Designing a nanobody against an Actinomycetes fimbrial protein

The starting design is a nanobody (VHH) that sits against the β-strands of an isopeptide-forming domain-containing fimbrial protein from Actinomycetes. All structures and binding effects here are model predictions, and experiments might show something different.

Target sequence: MFSSAGAHGSSGEVPGFTVAKAADPASGTNVAAGQTITYTVTGANTGNTTLDPVVLTDDLSKVLDNATLVDGSLKATVDGVDGAAPTLSGTTLTWTGVLEAGKSVVLTYQVKINEHR

Starting nanobody: DVQLVESGGGLVQPGGSLRLSCAASGRTVSSLDVGWFRQAPGKEREFVVAISWNGRIADAVSLEGRFTISRDNAKNTVYLQINSLRPEDTAVYYCASDRRRRPDPTLGDPDYDYWGQGTLVTVSS

Co-folded model of the target and the binder:
């Protein structure tokens, strides 16, 4: 993230937020029935202001078409510190919290690829 | 210590595809976290996709999975495959690397030590 210093005469506040998603094994890898995939969703406060609240959502509808969430695998950390897990309602995963400038929340969950008949 | 050279940019049609290359020297790409960023005219540089030294990949959710990173250790090169190109994808694309070997890909551009010169992708409107 780059910002121009002094762009606003009174504060110089530059809010910013980026969301990225990772899979292990990586997206595009052939996965077998019964294999586990770990997803990591990172929300990063890329700005210079505190974000309060941040609402981070992840849509699992396509993932859950062919896989099942592993019980107990929903976890969240803020800047490496364990916090309240995200909640799944329907197929939408939601985390709400506070992110100070430069901090990130990392959500993790696992799914198991369904057996084909 | 590490040099990165992007190539493969050019003029493309909407809906088309393009593959960018990031050739590394000085270190093996398998020992680096490598990320792709882009900067459209008048906008801040933004994260696109990254691969950690251990092979984990993270991509920006806003880009809807249209950007895929891969690594060829034999050629010491990282690739960015761009699919379903849109006019808003017009930007200078940068390859960057970080030697600090993190378990998850690095999303912030201040965390990257070495940057390429960039390669321009223009999507006609």
């Amino acid at each position: 993230m780059f910002s121009s210093a002094g762009a606003h005469g009174s504060s110089g506040e530059v809010p910013g937020f980026t969301v990225a998603k990772a899979a292990d094994p990586a997206s595009g890898t052939n996965v077998a029935a019964g294999q586990t995939i770990t997803y990591t969703v990172t929300g990063a406060n890329t700005g210079n202001t505190t974000l309060d609240p941040v609402v981070l959502t992840d849509d699992l509808s396509k993932v859950l078409d062919n896989a099942t969430l592993v019980d107990g695998s929903l976890k969240a950390t803020v800047d490496g510190v364990d916090g309240a897990a995200p909640t799944l309602s329907g197929t939408t995963l939601t985390w709400t919290g506070v992110l100070e400038a430069g901090k990130s929340v990392v959500l993790t969950y696992q799914v198991k690829i369904n057996e084909h008949r | 210590d590490v040099q990165l050279v992007e190539s493969g940019g050019g003029l493309v049609q909407p809906g088309g595809s393009l593959r960018l290359s990031c050739a590394a020297s000085g270190r093996t790409v398998s020992s680096l976290d490598v990320g792709w960023f882009r900067q459209a005219p008048g906008k801040e540089r933004e994260f696109v996709v990254a691969i950690s030294w251990n092979g984990r990949i993270a991509d920006a959710v806003s880009l809807e999975g249209r950007f895929t990173i891969s690594r060829d250790n034999a050629k010491n090169t990282v690739y960015l495959q761009i699919n379903s190109l849109r006019p808003e994808d017009t930007a200078v694309y940068y390859c960057a690397s970080d030697r600090r070997r993190r378990p998850d890909p690095t999303l912030g551009d201040p965390d990257y030590d070495y940057w390429g010169q960039g390669t321009l992708v223009t999507v006609s409107s």

Residues are numbered sequentially along each chain, not by an antibody scheme. The nanobody's D59 (CDR2) and V61 (framework) form backbone hydrogen bonds with target K21 and V19, and V61 also rests against target V19 and A20. In CDR2, R56 makes a salt bridge with target D24 and a hydrogen bond to T40, while A58 lies against target A22. L107 in CDR3 covers target A20 and T42, and framework residues F47 and R45 meet target A20 and F2, respectively.

Each mutant is built from, and compared with, the working design, meaning the best so far. All replacements are in the nanobody.

1. What happens with R56G in CDR2 and L107I in CDR3? The pair is predicted to be damaging. Glycine has no side chain to continue arginine's bonds with target D24 and T40, and isoleucine branches closer to the backbone than the leucine that covers target A20 and T42. The mutant cannot be placed reliably on the target, and either replacement could be responsible.

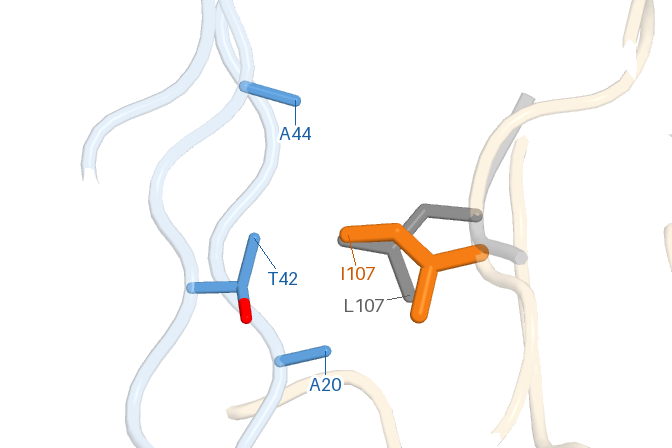
L107I beside target A20, T42 and A44, with the old side chain gray, the new one orange and target residues blue. In every panel, a dashed line is a polar contact in that particular model; some don't hold up in repeat predictions, and the text doesn't count them.

2. How does R56I fare together with D104I in CDR3? This mutant is also predicted to be damaging, and its binding position is uncertain. Isoleucine at 56 can neither pair with the charge of target D24 nor hydrogen-bond to T40. At 104, a hydrophobic side chain replaces an aspartate that only grazes target T40. Losing arginine's polar bonds is a plausible cause, but the replacements are not separated.

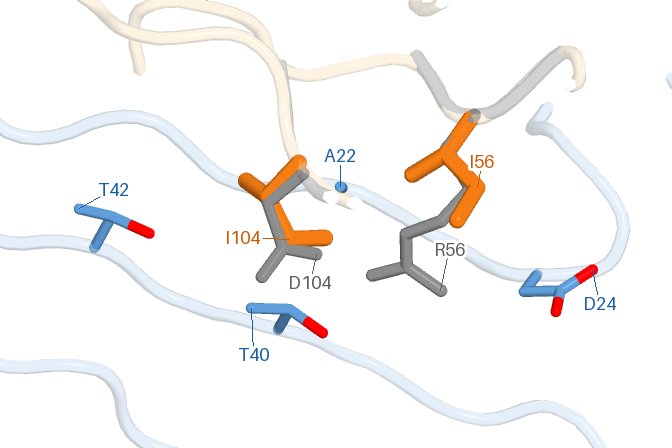
R56I/D104I overlaid on the earlier pose, near target A22, D24, T40 and T42.

3. What is the effect of R56Y/D59N, both in CDR2? The predicted effect is damaging. Tyrosine can donate a hydrogen bond but has no positive charge for target D24. Residue 59 binds target K21 through its backbone, which asparagine could in principle still do. That casts more suspicion on R56Y, though no dependable model of the complex emerges to settle it.

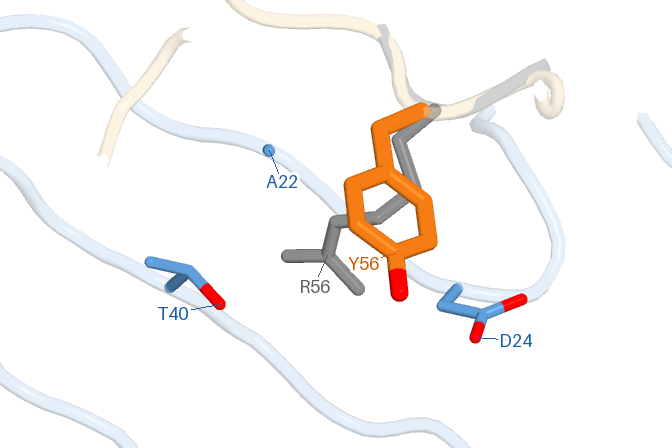
R56Y overlaid on the earlier pose, near target A22, D24 and T40.

4. What does A58Q do on its own? It is predicted to be damaging. Alanine's methyl group lies against target A22, whereas the glutamine mutant finds no convincing placement. A flexible, polar amide may be a poor partner for this small nonpolar spot.

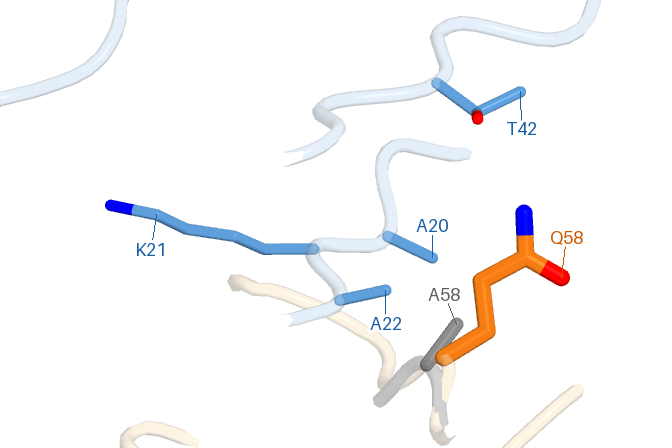
A58Q overlaid on the earlier pose, near target A20, K21, A22 and T42.

5. And A58S, at the same position? Serine, too, is predicted to be damaging, with the nanobody's placement again unresolved. It adds only a hydroxyl to the alanine touching target A22, so in this setting polarity seems a likelier problem than bulk.

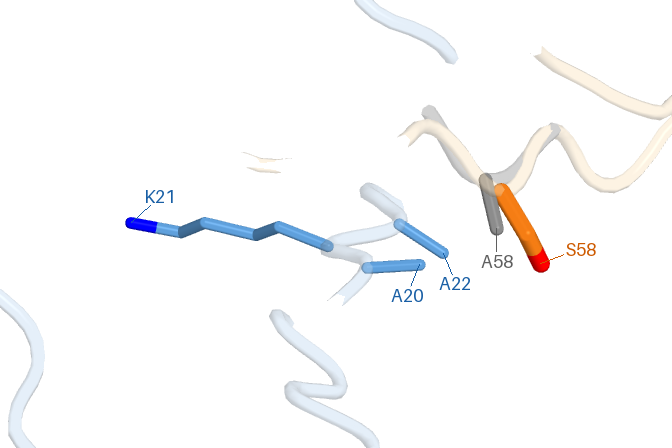
A58S overlaid on the earlier pose, near target A20, K21 and A22.

6. What comes of V34M/A58S/D104I, which spans all three CDRs? The combination is predicted to be advantageous and becomes the working design. The nanobody shifts on the target. I104 now presses against target T40, which aspartate only grazed, and L107 extends to target A44. S58 merely brushes target A20, K21 and A22, and residue 34 has no lasting target contact as valine or methionine. Isoleucine plausibly suits threonine's methyl group, but no replacement can be credited alone. A58S and D104I each appeared in a damaging mutant earlier, so context matters.

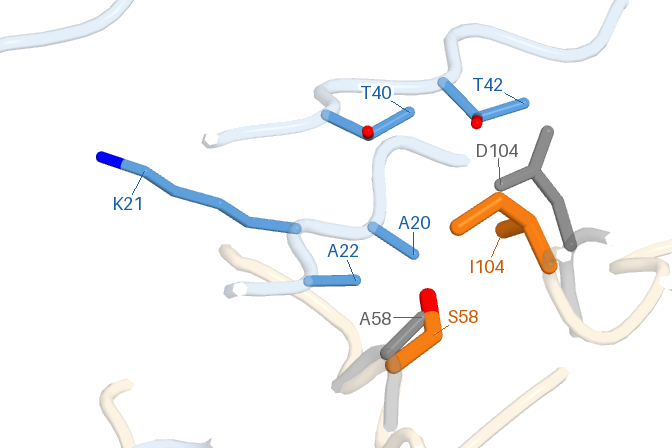
A58S/D104I beside target A20, K21, A22, T40 and T42.

7. How does the design respond to R56Y/I104V/L107V? The prediction is strongly damaging, with no trustworthy binding arrangement. In the working design, R56 leans against target D24, I104 against T40, and L107 across T18, A20, T42 and A44. Each valine is shorter than the residue it replaces and may fall short of the surface, while tyrosine puts a rigid ring in place of a flexible, charged chain. Their separate costs are unknown.

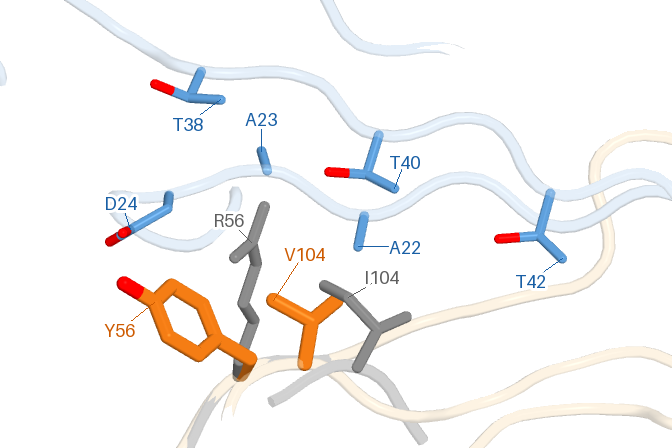
R56Y/I104V overlaid on the earlier pose, near target A22, D24, T40 and T42.

8. What follows from S58F alone? It is predicted to be advantageous, and F58 is carried forward. Where serine only skimmed the strand, the ring settles against target A22. Nanobody I104 trades target T40 for V106, while nanobody E44 and R56 lose their packing against target V14 and D24, respectively. The net gain suggests that there is room for a large side chain here, and that glutamine's earlier trouble may have been its polarity.

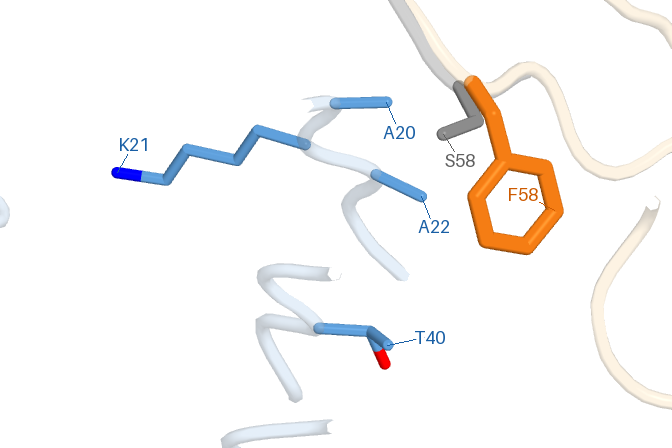
S58F beside target A20, K21, A22 and T40.

9. Where does I57T/F58A/L107A leave the design? These replacements are predicted to be severely damaging, and the complex is no longer modelled with confidence. I57 in CDR2 only lightly touches target K21, A22 and A23, but F58 covers A22 and L107 spans T18, A20, T42 and A44. The alanines remove much of that hydrophobic surface, which probably matters more than the threonine, although none is tested alone.

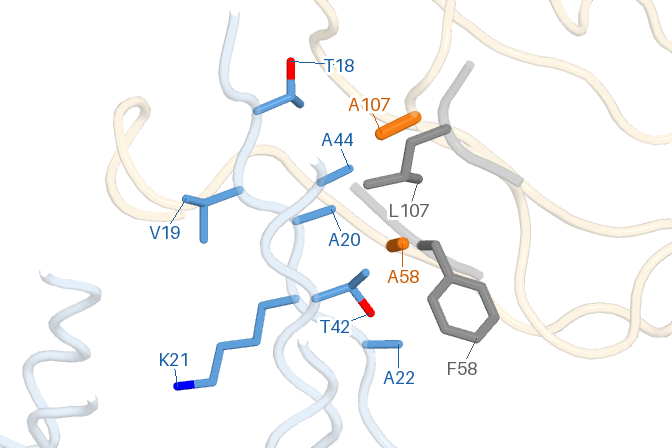
F58A/L107A near target T18, A20, A22, T42 and A44.

10. What is the result of R101K/G108L, both in CDR3? The pair is predicted to be highly advantageous, and both replacements join the working design. G108 had no steady contact, but L108 lies against target A44, T46 and G102. Nanobody F58 also reaches target T40, while F47 loses touch with target T18. Residue 101 makes no stable target contact before or after. The likely source of the gain is therefore leucine covering a patch of small residues, though a contribution from lysine cannot be excluded.

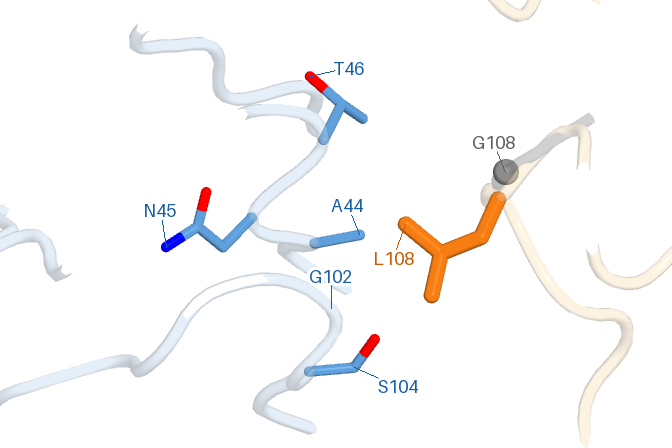
G108L beside target A44, N45, T46, G102 and S104.

11. How does R56V/L108F compare? It is predicted to be very damaging, leaving the binding position in doubt. R56 hydrogen-bonds to target T40 in the working design, which valine's side chain cannot do. Phenylalanine keeps position 108 hydrophobic, but its broad ring may fit target A44, T46 and G102 less well than leucine. Either change could account for the loss.

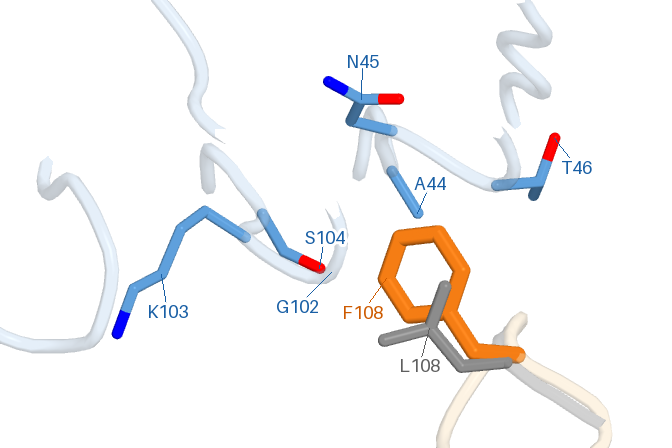
L108F overlaid on the earlier pose, near target A44, T46, G102 and S104.

12. What about S31D/R56I/D109P, with one replacement in each CDR? This mutant is predicted to be tolerated, performing about the same, so the working design stays. I56 gives up the hydrogen bond to target T40 and rests against target D24 instead. Residues 31 and 109 have no steady target contact in either form. Arginine is thus replaceable in this combination, whether because the new packing compensates or because the other replacements help indirectly.

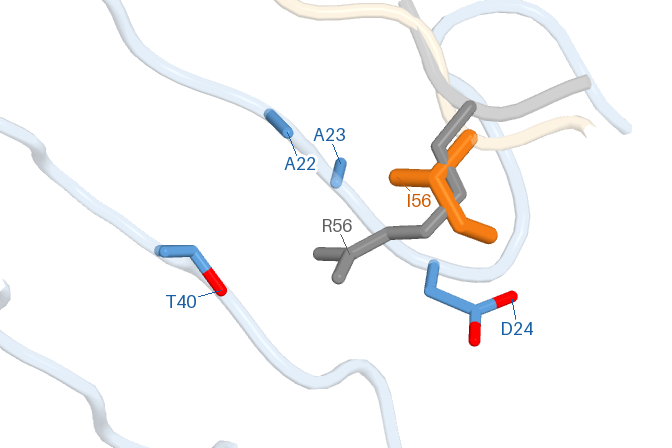
R56I beside target A22, A23, D24 and T40.

13. What does R56Y do by itself? It is predicted to be strongly damaging. Arginine's hydrogen bond to target T40 gives way to a complex with no reliable geometry. Since the isoleucine mutant managed without that bond, the shape of the ring may be part of the problem. Tyrosine could also have contributed to the losses in mutants 3 and 7.

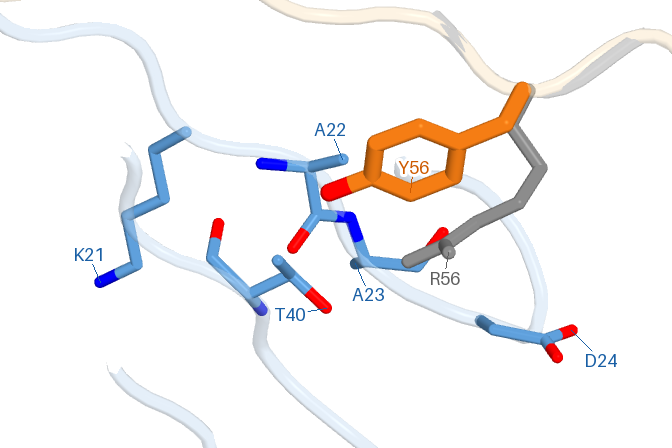
R56Y overlaid on the earlier pose, near target K21, A22, D24 and T40.

14. How does R56M turn out? Here too the predicted effect is severely damaging, with no credible placement. Methionine is long and flexible like arginine, but lacks its charge and cannot donate a side-chain hydrogen bond to target T40. Length alone appears insufficient. The contacts do not explain why the isoleucine mutant is tolerated and this one is not.

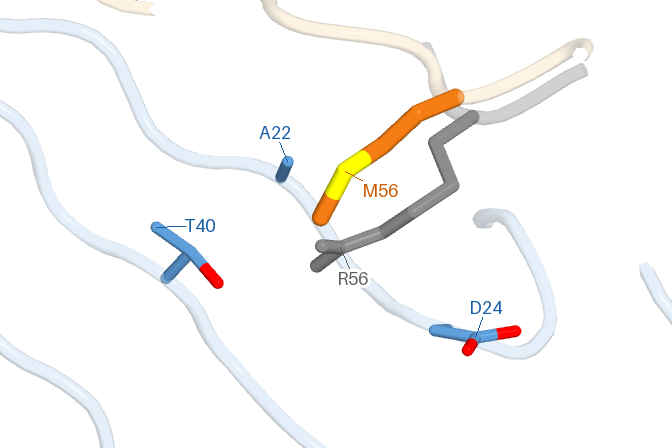
R56M beside target A22, D24 and T40.

15. What happens with I104N/L107N in CDR3? The pair is predicted to be highly damaging, and the nanobody cannot be positioned with confidence. I104 only skims target T40 and T42 at this stage, whereas L107 lies across T18, V19, A20, T42 and A44. Asparagine is close to leucine in size but costly to bury without hydrogen-bond partners, so position 107 is the likelier cause, though it is not isolated.

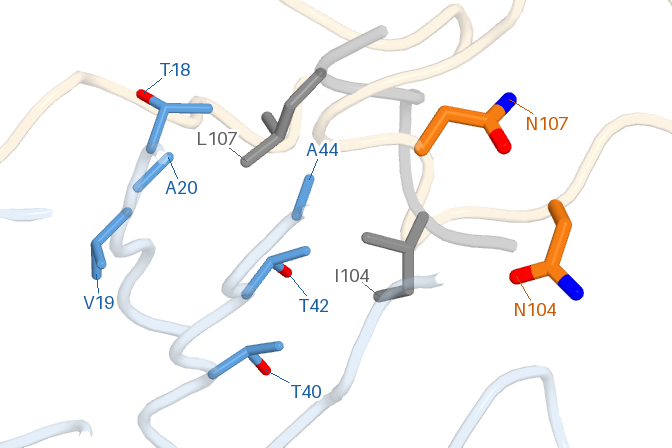
I104N/L107N overlaid on the earlier pose, near target T18, A20, T40, T42 and A44.

The best design overall is mutant 10, which differs from the start by V34M/A58F/R101K/D104I/G108L. It is predicted to be far better than the starting nanobody, and its interface is modelled with confidence.

Final nanobody: DVQLVESGGGLVQPGGSLRLSCAASGRTVSSLDMGWFRQAPGKEREFVVAISWNGRIFDAVSLEGRFTISRDNAKNTVYLQINSLRPEDTAVYYCASDRRKRPIPTLLDPDYDYWGQGTLVTVSS

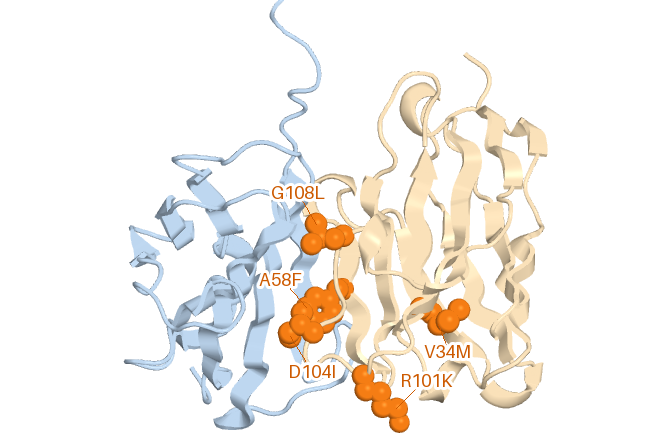
The whole final complex, with the target pale blue, the nanobody pale orange and side chains that differ from the start as orange spheres.

For this target, the predictions favor backbone pairing along a strand, combined with hydrophobic cover over a surface rich in alanine and threonine. Nanobody D59 and V61 hydrogen-bond to the backbone of target K21 and V19, with F47 against target A20. Phenylalanine at 58 covers target A22 and T40. Leucine at 107 spans target T18, V19, A20, T42 and A44, and leucine at 108 extends that cover to T46 and G102. Arginine, hydrogen-bonded to target T40, is the safest choice at 56, where isoleucine is tolerated in just one combination.

The predictions argue against tyrosine or methionine at 56, and against a polar side chain at 58, where serine is carried only alongside other changes. More tentatively, since these replacements always come with others, they also discourage shortening, reshaping or adding polarity to L107, and enlarging L108 to phenylalanine.